The starting design is a 68-residue helical minibinder that lays its first two helices against a sulfhydryl oxidase from Perkinsus.

Target sequence: MSASGVFESLKARLKSDEQCVEVSCDDYEVKPTPGIVYPPNRAEIGRAYWRYIHSRAPLVVGDGTSTHHHHRKGAGLPGGRSSTATSSKSRPTEMDWLTSLIEVYPCRHCADGFVDICCEMPPEVSSNDKYTLWWCKAHDAVNSELSKPMFGSRCSAKYLPAMREAARKGLTLDEYDSLIGSK

Starting design: MEDEKFFVSQELMDMIMKIEEEYREAKEKGEDTGELKGKLWQLFSIMAALNKGKPPEEIKELLEKVAK

In silico complex, binder last:
């Protein structure tokens, strides 16, 4: 399935489901609910999503499907296997995962802009290395739109070991850039 | 030390991945997704707290509350 076709369909669906000429950053100001932790602002929620994204990208199998390696088969689990036991059903593609992620993002304007990035630079899901690099470049596209510092040439195979280590330690790419960019 | 933060982040990732799958399935069926969306936002708020250095023990407590 064409990646750009997936994202064009998503963009149309976002417009159809939301009367959202007003899906600017203003709709992000959801008031906290007592007893529920809500993100305090857009920058913090964005960094939380980036941590999730970059920590997950190295786990993508080369056919674009997500594989959950931390869960052994459920022989030792007395019925708690349902969260990770999807092997016999159709597995979501990485495109399915990504479109779901975009749909729930709490800033519609941000989500719409990211769909445009995916249309212009379709995700590379054929291998862990390509997917990890693609996310670095996608992150930079967002940085460019926000006039933030960019990773630039550090989104390259030369830095893949460092990117994987940052992901393993739970560092965002911004934190990683602080460590590498000082060179 | 850093291993405990890694374990908590893996638990958080597992929960996010599970709820995203449930959200996608409910969306495909035309079912209500408001509760699932709210849970996802709670989980990403907990990720934001982890990013800001909240101790792993406190993160575990928050995850237990969301699991209910």
């Amino acid at each position: 399935m064409s990646a750009s076709g997936v994202f064009e369909s998503l963009k149309a669906r976002l417009k159809s489901d939301e009367q959202c000429v007003e899906v600017s950053c203003d709709d992000y100001e959801v008031k906290p609910t007592p007893g529920i932790v809500y993100p305090p602002n857009r920058a913090e929620i964005g960094r939380a999503y980036w941590r999730y994204i970059h920590s997950r990208a190295p786990l993508v199998v080369g056919d674009g499907t997500s594989t959950h390696h931390h869960h052994r088969k459920g022989a030792g689990l007395p019925g708690g296997r349902s969260s990770t036991a999807t092997s016999s059903k159709s597995r979501p593609t990485e495109m399915d995962w990504l479109t779901s992620l975009i749909e729930v993002y709490p800033c519609r304007h941000c989500a719409d802009g990211f769909v445009d990035i995916c249309c212009e630079m379709p995700p590379e899901v054929s291998s862990n290395d390509k997917y990890t690099l693609w996310w670095c470049k996608a992150h930079d596209a967002v940085n460019s739109e926000l006039s933030k510092p960019m990773f630039g040439s550090r989104c390259s195979a030369k830095y893949l070991p460092a990117m994987r280590e940052a992901a393993r330690k739970g560092l965002t790419l911004d934190e990683y850039d602080s460590l590498i960019g000082s060179k | 030390m850093e291993d405990e933060k890694f374990f908590v982040s893996q638990e958080l990732m597992d929960m996010i991945m599970k709820i995203e799958e449930e959200y996608r399935e409910a969306k495909e069926k035309g079912e209500d997704t408001g509760e699932l969306k709210g849970k996802l936002w709670q989980l990403f708020s907990i990720m934001a707290a982890l990013n800001k250095g909240k101790p792993p023990e406190e993160i575990k407590e928050l995850l237990e509350k969301v699991a209910k």

At the centre, binder Met13, Ile16, Met17, Phe44 and Met47 gather around target Tyr52, which sits on a helix. To one side, binder Tyr23, Lys37, Leu40 and Trp41 meet target Val104. To the other, binder Asn51 and Lys52 make polar contacts with target Arg51 and Glu44, respectively. Every structure and outcome here comes from computation rather than measurement. Each trial alters the baseline, meaning the best design so far.

## Trial 1: arginine in place of Asn51

Binder Asn51, on helix 2, hydrogen bonds to target Arg51 and the backbone of target Arg47. The arginine variant is predicted to bind less avidly than the baseline. The new side chain forms a salt bridge with target Glu175 but lies against both target arginines, so repulsion may outweigh the gain. Binder Glu20 also loses its hydrogen bonds to target Tyr52 and Trp97.

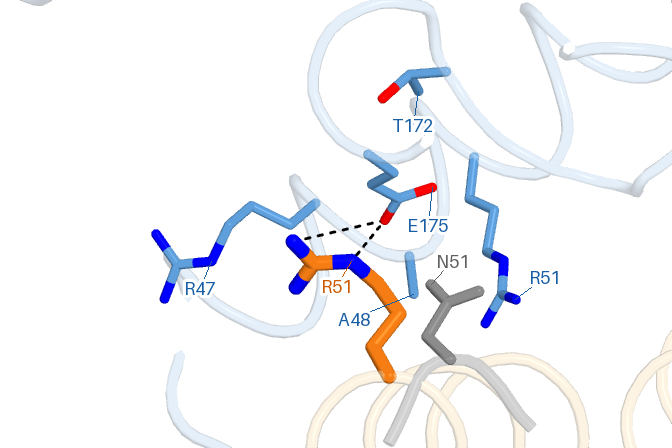
Arginine (orange) in place of binder Asn51 (gray), with target residues including Arg47, Arg51 and Glu175 in blue. These views use one predicted model apiece and draw its polar contacts as dashes; the text counts only contacts that most of the models share.

## Trial 2: tyrosine in place of Asn51

The same asparagine, bonded to target Arg47 and Arg51, now becomes an aromatic residue. In the prediction, the tyrosine form performs on a par with the baseline, and asparagine stays. The ring rests against target Arg51, and that packing plausibly offsets the lost hydrogen bonds without adding positive charge.

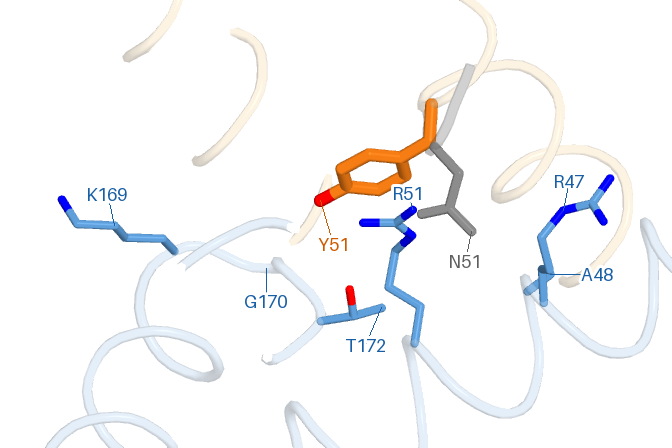
Tyrosine in place of binder Asn51, with target Arg47, Arg51 and Lys169.

## Trial 3: arginine in place of Lys52

Binder Lys52, on helix 2, lies against target Glu44 and forms a salt bridge with it. Arginine leaves the design a stronger predicted binder and is carried forward. The salt bridge persists, and binder Lys54 gains a hydrogen bond to the backbone of target Gly35. Arginine's broad guanidinium group may pair with the carboxylate in a better geometry.

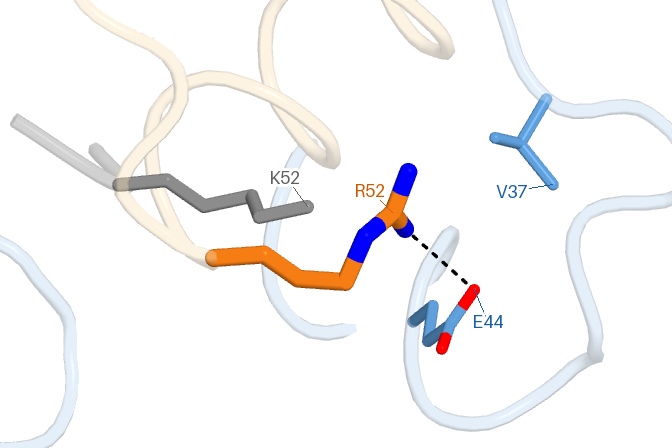
Arginine in place of binder Lys52, with target Val37 and Glu44.

## Trial 4: glutamate in place of Lys18

Binder Lys18, on helix 1, makes no lasting contact with the target. With glutamate there, predicted affinity worsens sharply. The glutamate finds no regular partner either, so the contacts do not explain the drop.

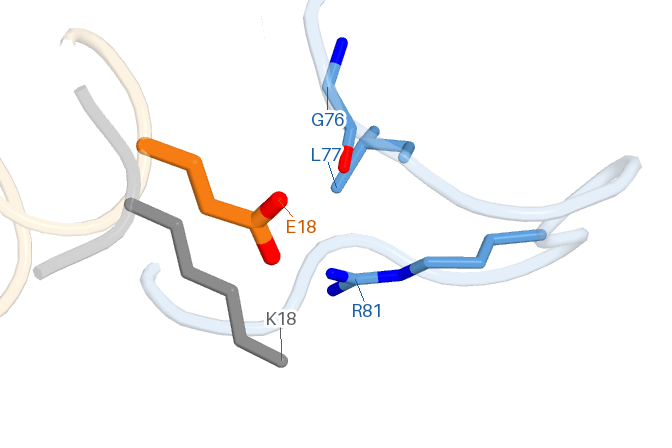
Glutamate in place of binder Lys18, with target Gly76, Leu77 and Arg81.

## Trial 5: alanine in place of Met17

Binder Met17, on helix 1, rests against target Tyr52 and His68. The alanine variant is predicted to bind more avidly, and it becomes the baseline, with binder Arg52 retained. Alanine only grazes target Tyr52 and the binder repositions, separating binder Glu20 from that tyrosine and binder Trp41 from target Val30. Since the gain comes despite lost contacts, the smaller side chain may let the whole binder settle more comfortably.

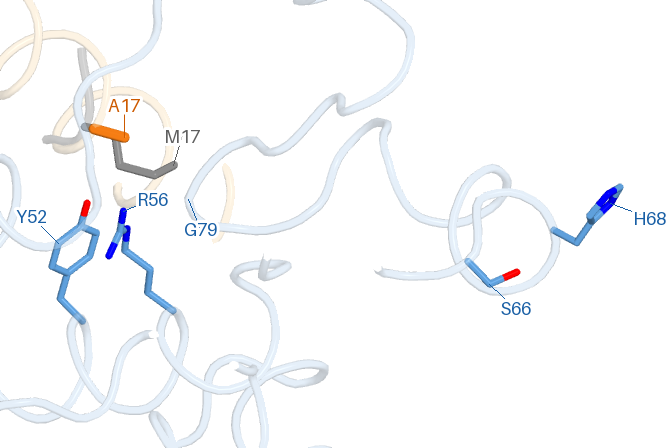
Alanine in place of binder Met17, with target Tyr52, Arg56 and His68.

## Trial 6: aspartate in place of Tyr23

Binder Tyr23, on helix 1, covers Ser100 and Val104 on a target helix. The aspartate form is predicted to perform far worse than the baseline. It hardly reaches Val104, and binder Trp41 loses its hydrogen bond to that residue's backbone, although binder Glu20 returns to target Tyr52. A short, charged side chain is probably a poor substitute for a ring over a nonpolar valine.

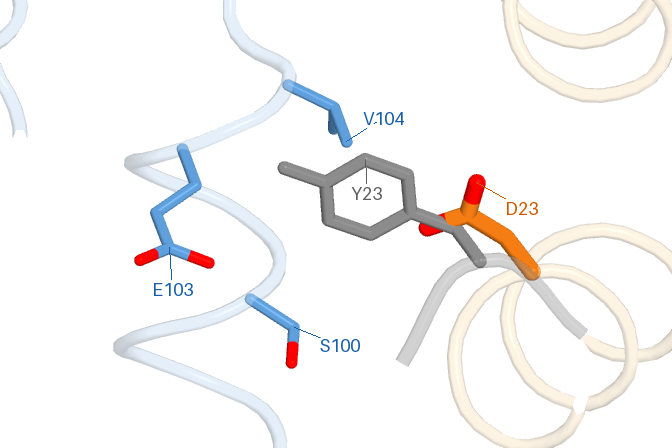
Aspartate in place of binder Tyr23, with target Ser100, Glu103 and Val104.

## Trial 7: isoleucine in place of Ala17

Binder Ala17 is only in glancing contact with target Tyr52. Isoleucine is expected to leave the design a much weaker binder. It reaches target His68, as methionine does, and the binder moves. Both larger residues fare worse than alanine, which suggests that bulk here interferes with the preferred seating.

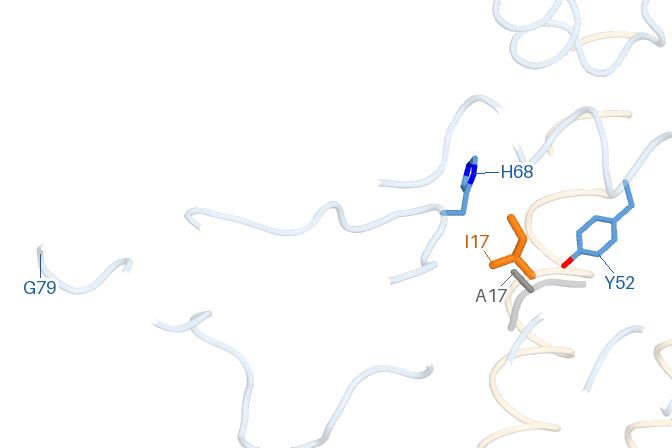
Isoleucine in place of binder Ala17, with target Tyr52, His68 and Gly79.

## Trial 8: asparagine in place of Met13

Binder Met13, on helix 1, lies across target Tyr52 and Ser55. Computed affinity falls steeply with this replacement. Asparagine still touches Tyr52 and hydrogen bonds to Ser55, but the binder shifts, gaining contact with target Arg168 and losing it with target Pro92. The new bond apparently cannot make up for methionine's long nonpolar surface beside the ring.

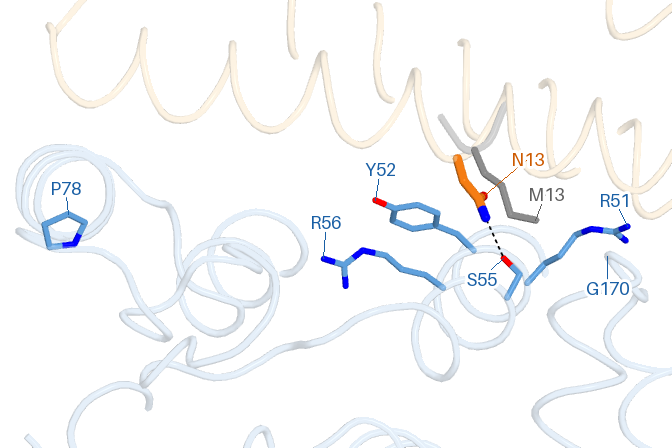
Asparagine in place of binder Met13, with target Tyr52, Ser55 and Arg56.

## Trial 9: glutamate in place of Lys27

Binder Lys27, on helix 1, forms a salt bridge with target Glu103 while sitting near the like charge of target Arg13. The glutamate variant is expected to bind far less avidly than the baseline. An acid now faces Glu103, the binder moves, and binder Trp41 loses its backbone bond to target Val104. Turning an attraction into a repulsion is the likely cost.

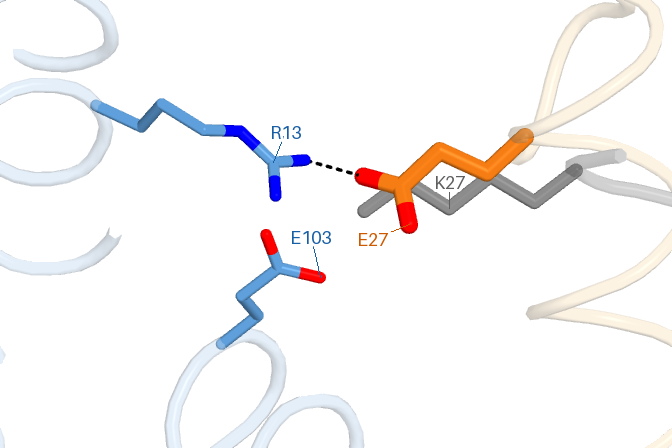
Glutamate in place of binder Lys27, with target Arg13 and Glu103.

## Trial 10: tryptophan in place of Asn51

In the current baseline, binder Asn51 hydrogen bonds to target Arg51. As modelled, the tryptophan form performs far worse. The indole contacts target Arg51 and Gly170, but the binder is displaced, losing contact with target Lys169 and Pro92 as well as the backbone bond to target Val104. Tyrosine is tolerated here in the starting design, so the trouble may be the larger ring, though the baselines differ.

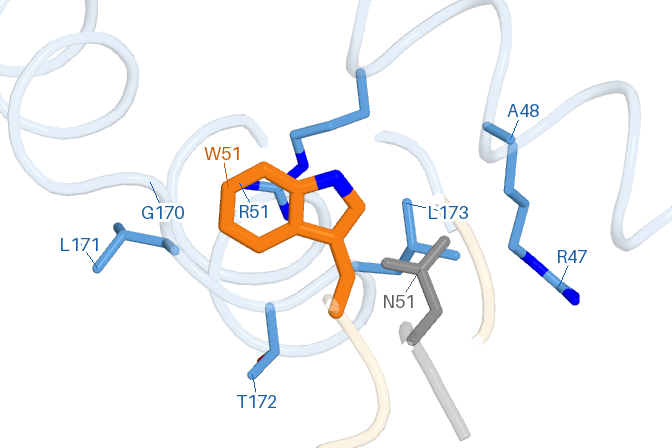
Tryptophan in place of binder Asn51, with target Arg47, Arg51 and Gly170.

## Trial 11: methionine in place of Ile46

Binder Ile46, on helix 2, just brushes Val37 in a target loop. Methionine leaves the design a much weaker binder by prediction. The variant cannot be placed reliably on the target, so there are no trustworthy contacts to explain why.

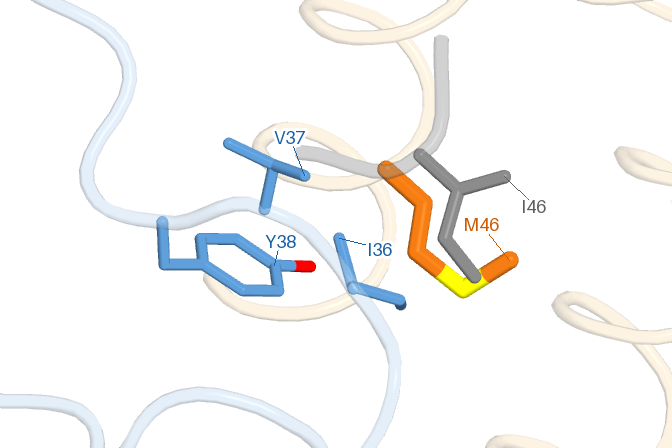
Methionine in place of binder Ile46, with target Ile36, Val37 and Tyr38.

## Trial 12: glutamate in place of Lys65

Binder Lys65, on helix 3, leans on Ile36 in the same target loop. Predicted affinity is maintained, and the baseline keeps its lysine. Glutamate has no persistent target contact, while binder Trp41 picks up target Tyr28 and Val30. The lysine contact may be dispensable, or those gains may balance its loss.

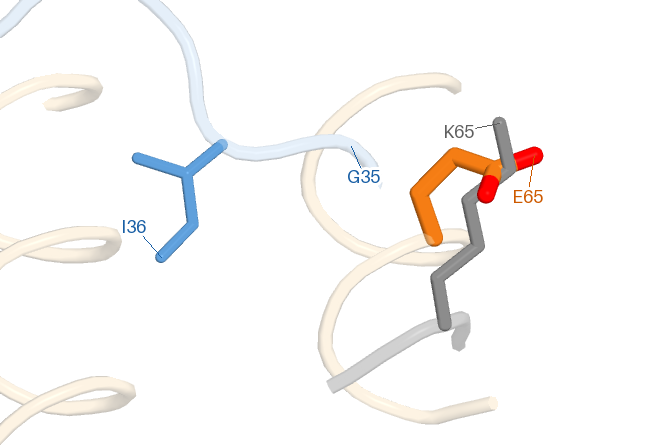
Glutamate in place of binder Lys65, with target Gly35 and Ile36.

## Trial 13: tyrosine in place of Lys27

Binder Lys27, paired with target Glu103 and close to target Arg13, now becomes uncharged. The tyrosine variant is predicted to bind much less avidly than the baseline. Tyrosine hydrogen bonds to Arg13, and binder Glu20 to target Tyr52, but the salt bridge is gone. That loss is shared with the glutamate variant, suggesting that the pairing with Glu103 matters in itself.

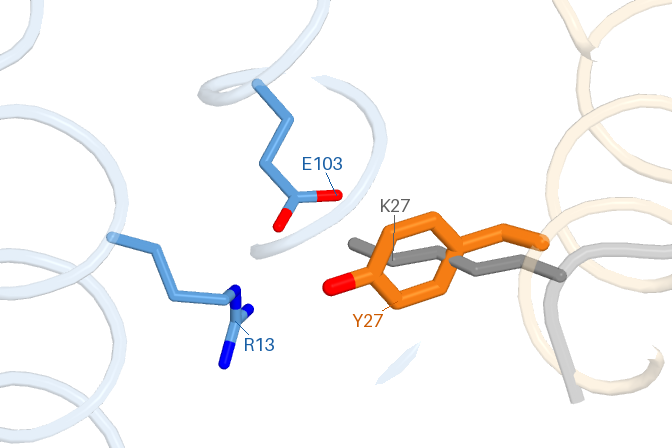
Tyrosine in place of binder Lys27, with target Arg13 and Glu103.

## Trial 14: lysine in place of Arg52

Binder Arg52 forms a salt bridge with target Glu44, and this replacement restores the original residue with binder Ala17 now present. The lysine form is computed to perform far worse than the baseline. Lysine still pairs with Glu44, while binder Arg24 loses target Pro92. Together with trial 3, this suggests that arginine's shape or reach contributes something beyond its charge.

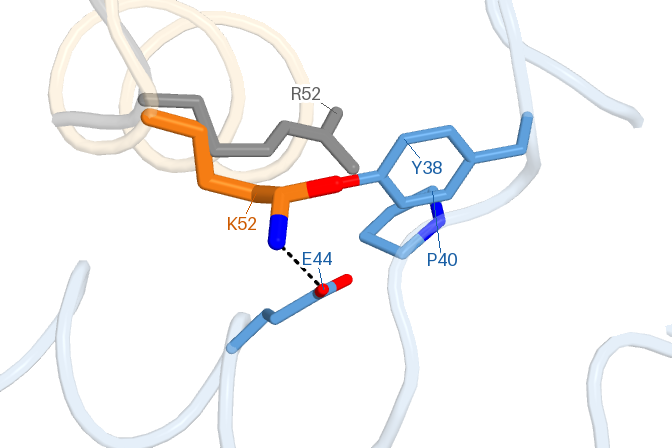
Lysine in place of binder Arg52, with target Tyr38, Pro40 and Glu44.

## Trial 15: tyrosine in place of Leu50

Binder Leu50, on helix 2, only skims target Arg51. Tyrosine is predicted to leave the design a much weaker binder. The ring makes fuller contact with Arg51 and nothing is evidently lost elsewhere, so the contacts leave this result unexplained.

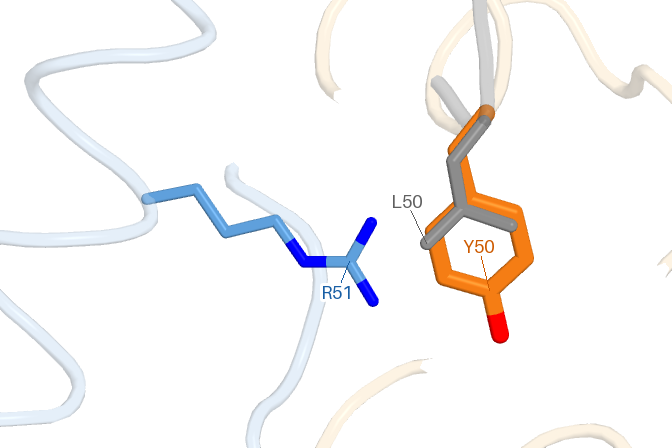
Tyrosine in place of binder Leu50, with target Arg51.

## Trial 16: aspartate in place of Met47

Binder Met47, on helix 2, sits against target Ala48 and Arg51. With aspartate, modelled affinity drops a long way. The acid touches Ala48 and forms a salt bridge with Arg51, but the binder shifts and its Phe6 leaves target Lys169. Stripping water from a carboxylate so near the nonpolar centre probably costs more than the ion pair returns.

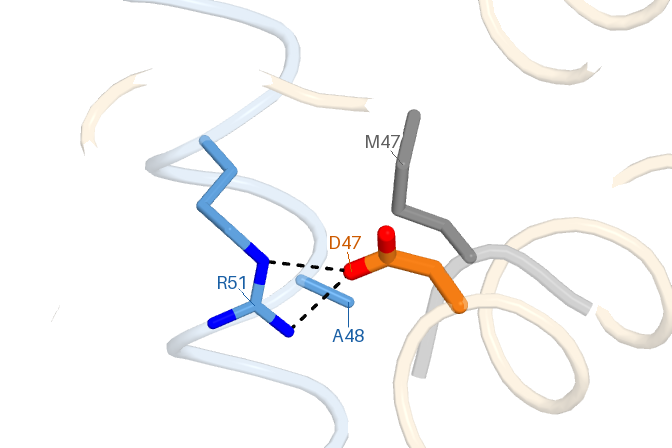
Aspartate in place of binder Met47, with target Ala48 and Arg51.

## Trial 17: valine in place of Ala49

Binder Ala49, on helix 2, makes slight contact with target Val37. The valine variant is expected to bind far less avidly than the baseline. No dependable bound arrangement emerges, so the idea that a branched side chain crowds the target loop is only a guess.

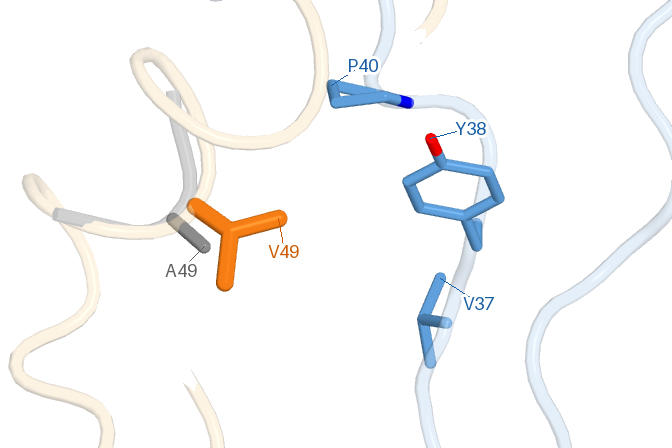
Valine in place of binder Ala49, with target Val37, Tyr38 and Pro40.

## The final design and what the target wants

The best design comes from trial 5 and carries arginine in place of Lys52 and alanine in place of Met17. It is predicted to bind far better than the start, with a confidently modelled interface.

Final design: MEDEKFFVSQELMDMIAKIEEEYREAKEKGEDTGELKGKLWQLFSIMAALNRGKPPEEIKELLEKVAK

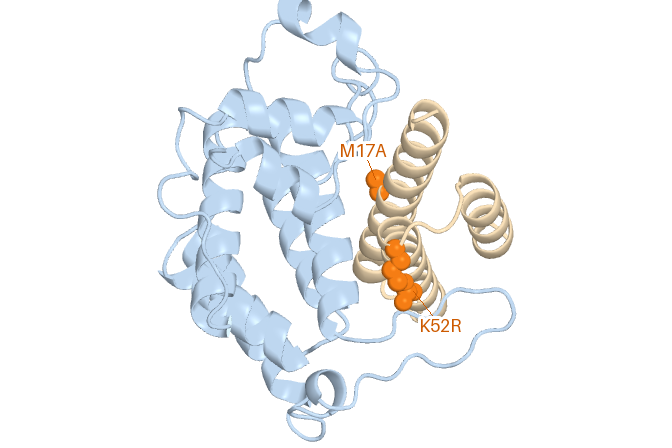
The final complex, with the target in pale blue, the binder in pale orange, and binder Ala17 and Arg52 as orange spheres.

The predictions favor a nonpolar centre over the target helix bearing Ala48 and Tyr52, with methionine at binder positions 13 and 47 and a small residue at 17. Around target Val104, they favor the ring of binder Tyr23. Binder Ile16, Phe44, Leu40 and Trp41 also line these patches, though no trial tests them directly.

At the edges, the predictions favor positive side chains facing the target's acids: lysine at binder position 27 for Glu103, and arginine rather than lysine at 52 for Glu44. Binder position 51, beside the target's arginines, does best with a neutral residue such as asparagine or, in the starting design, tyrosine.

The predictions argue against short polar or acidic residues at binder positions 13, 23 and 47, bulk at 17, and arginine or tryptophan at 51. They also favor keeping binder Lys18, Ile46, Ala49 and Leu50, which make little or no contact with the target yet lose much predicted affinity with the replacements tried.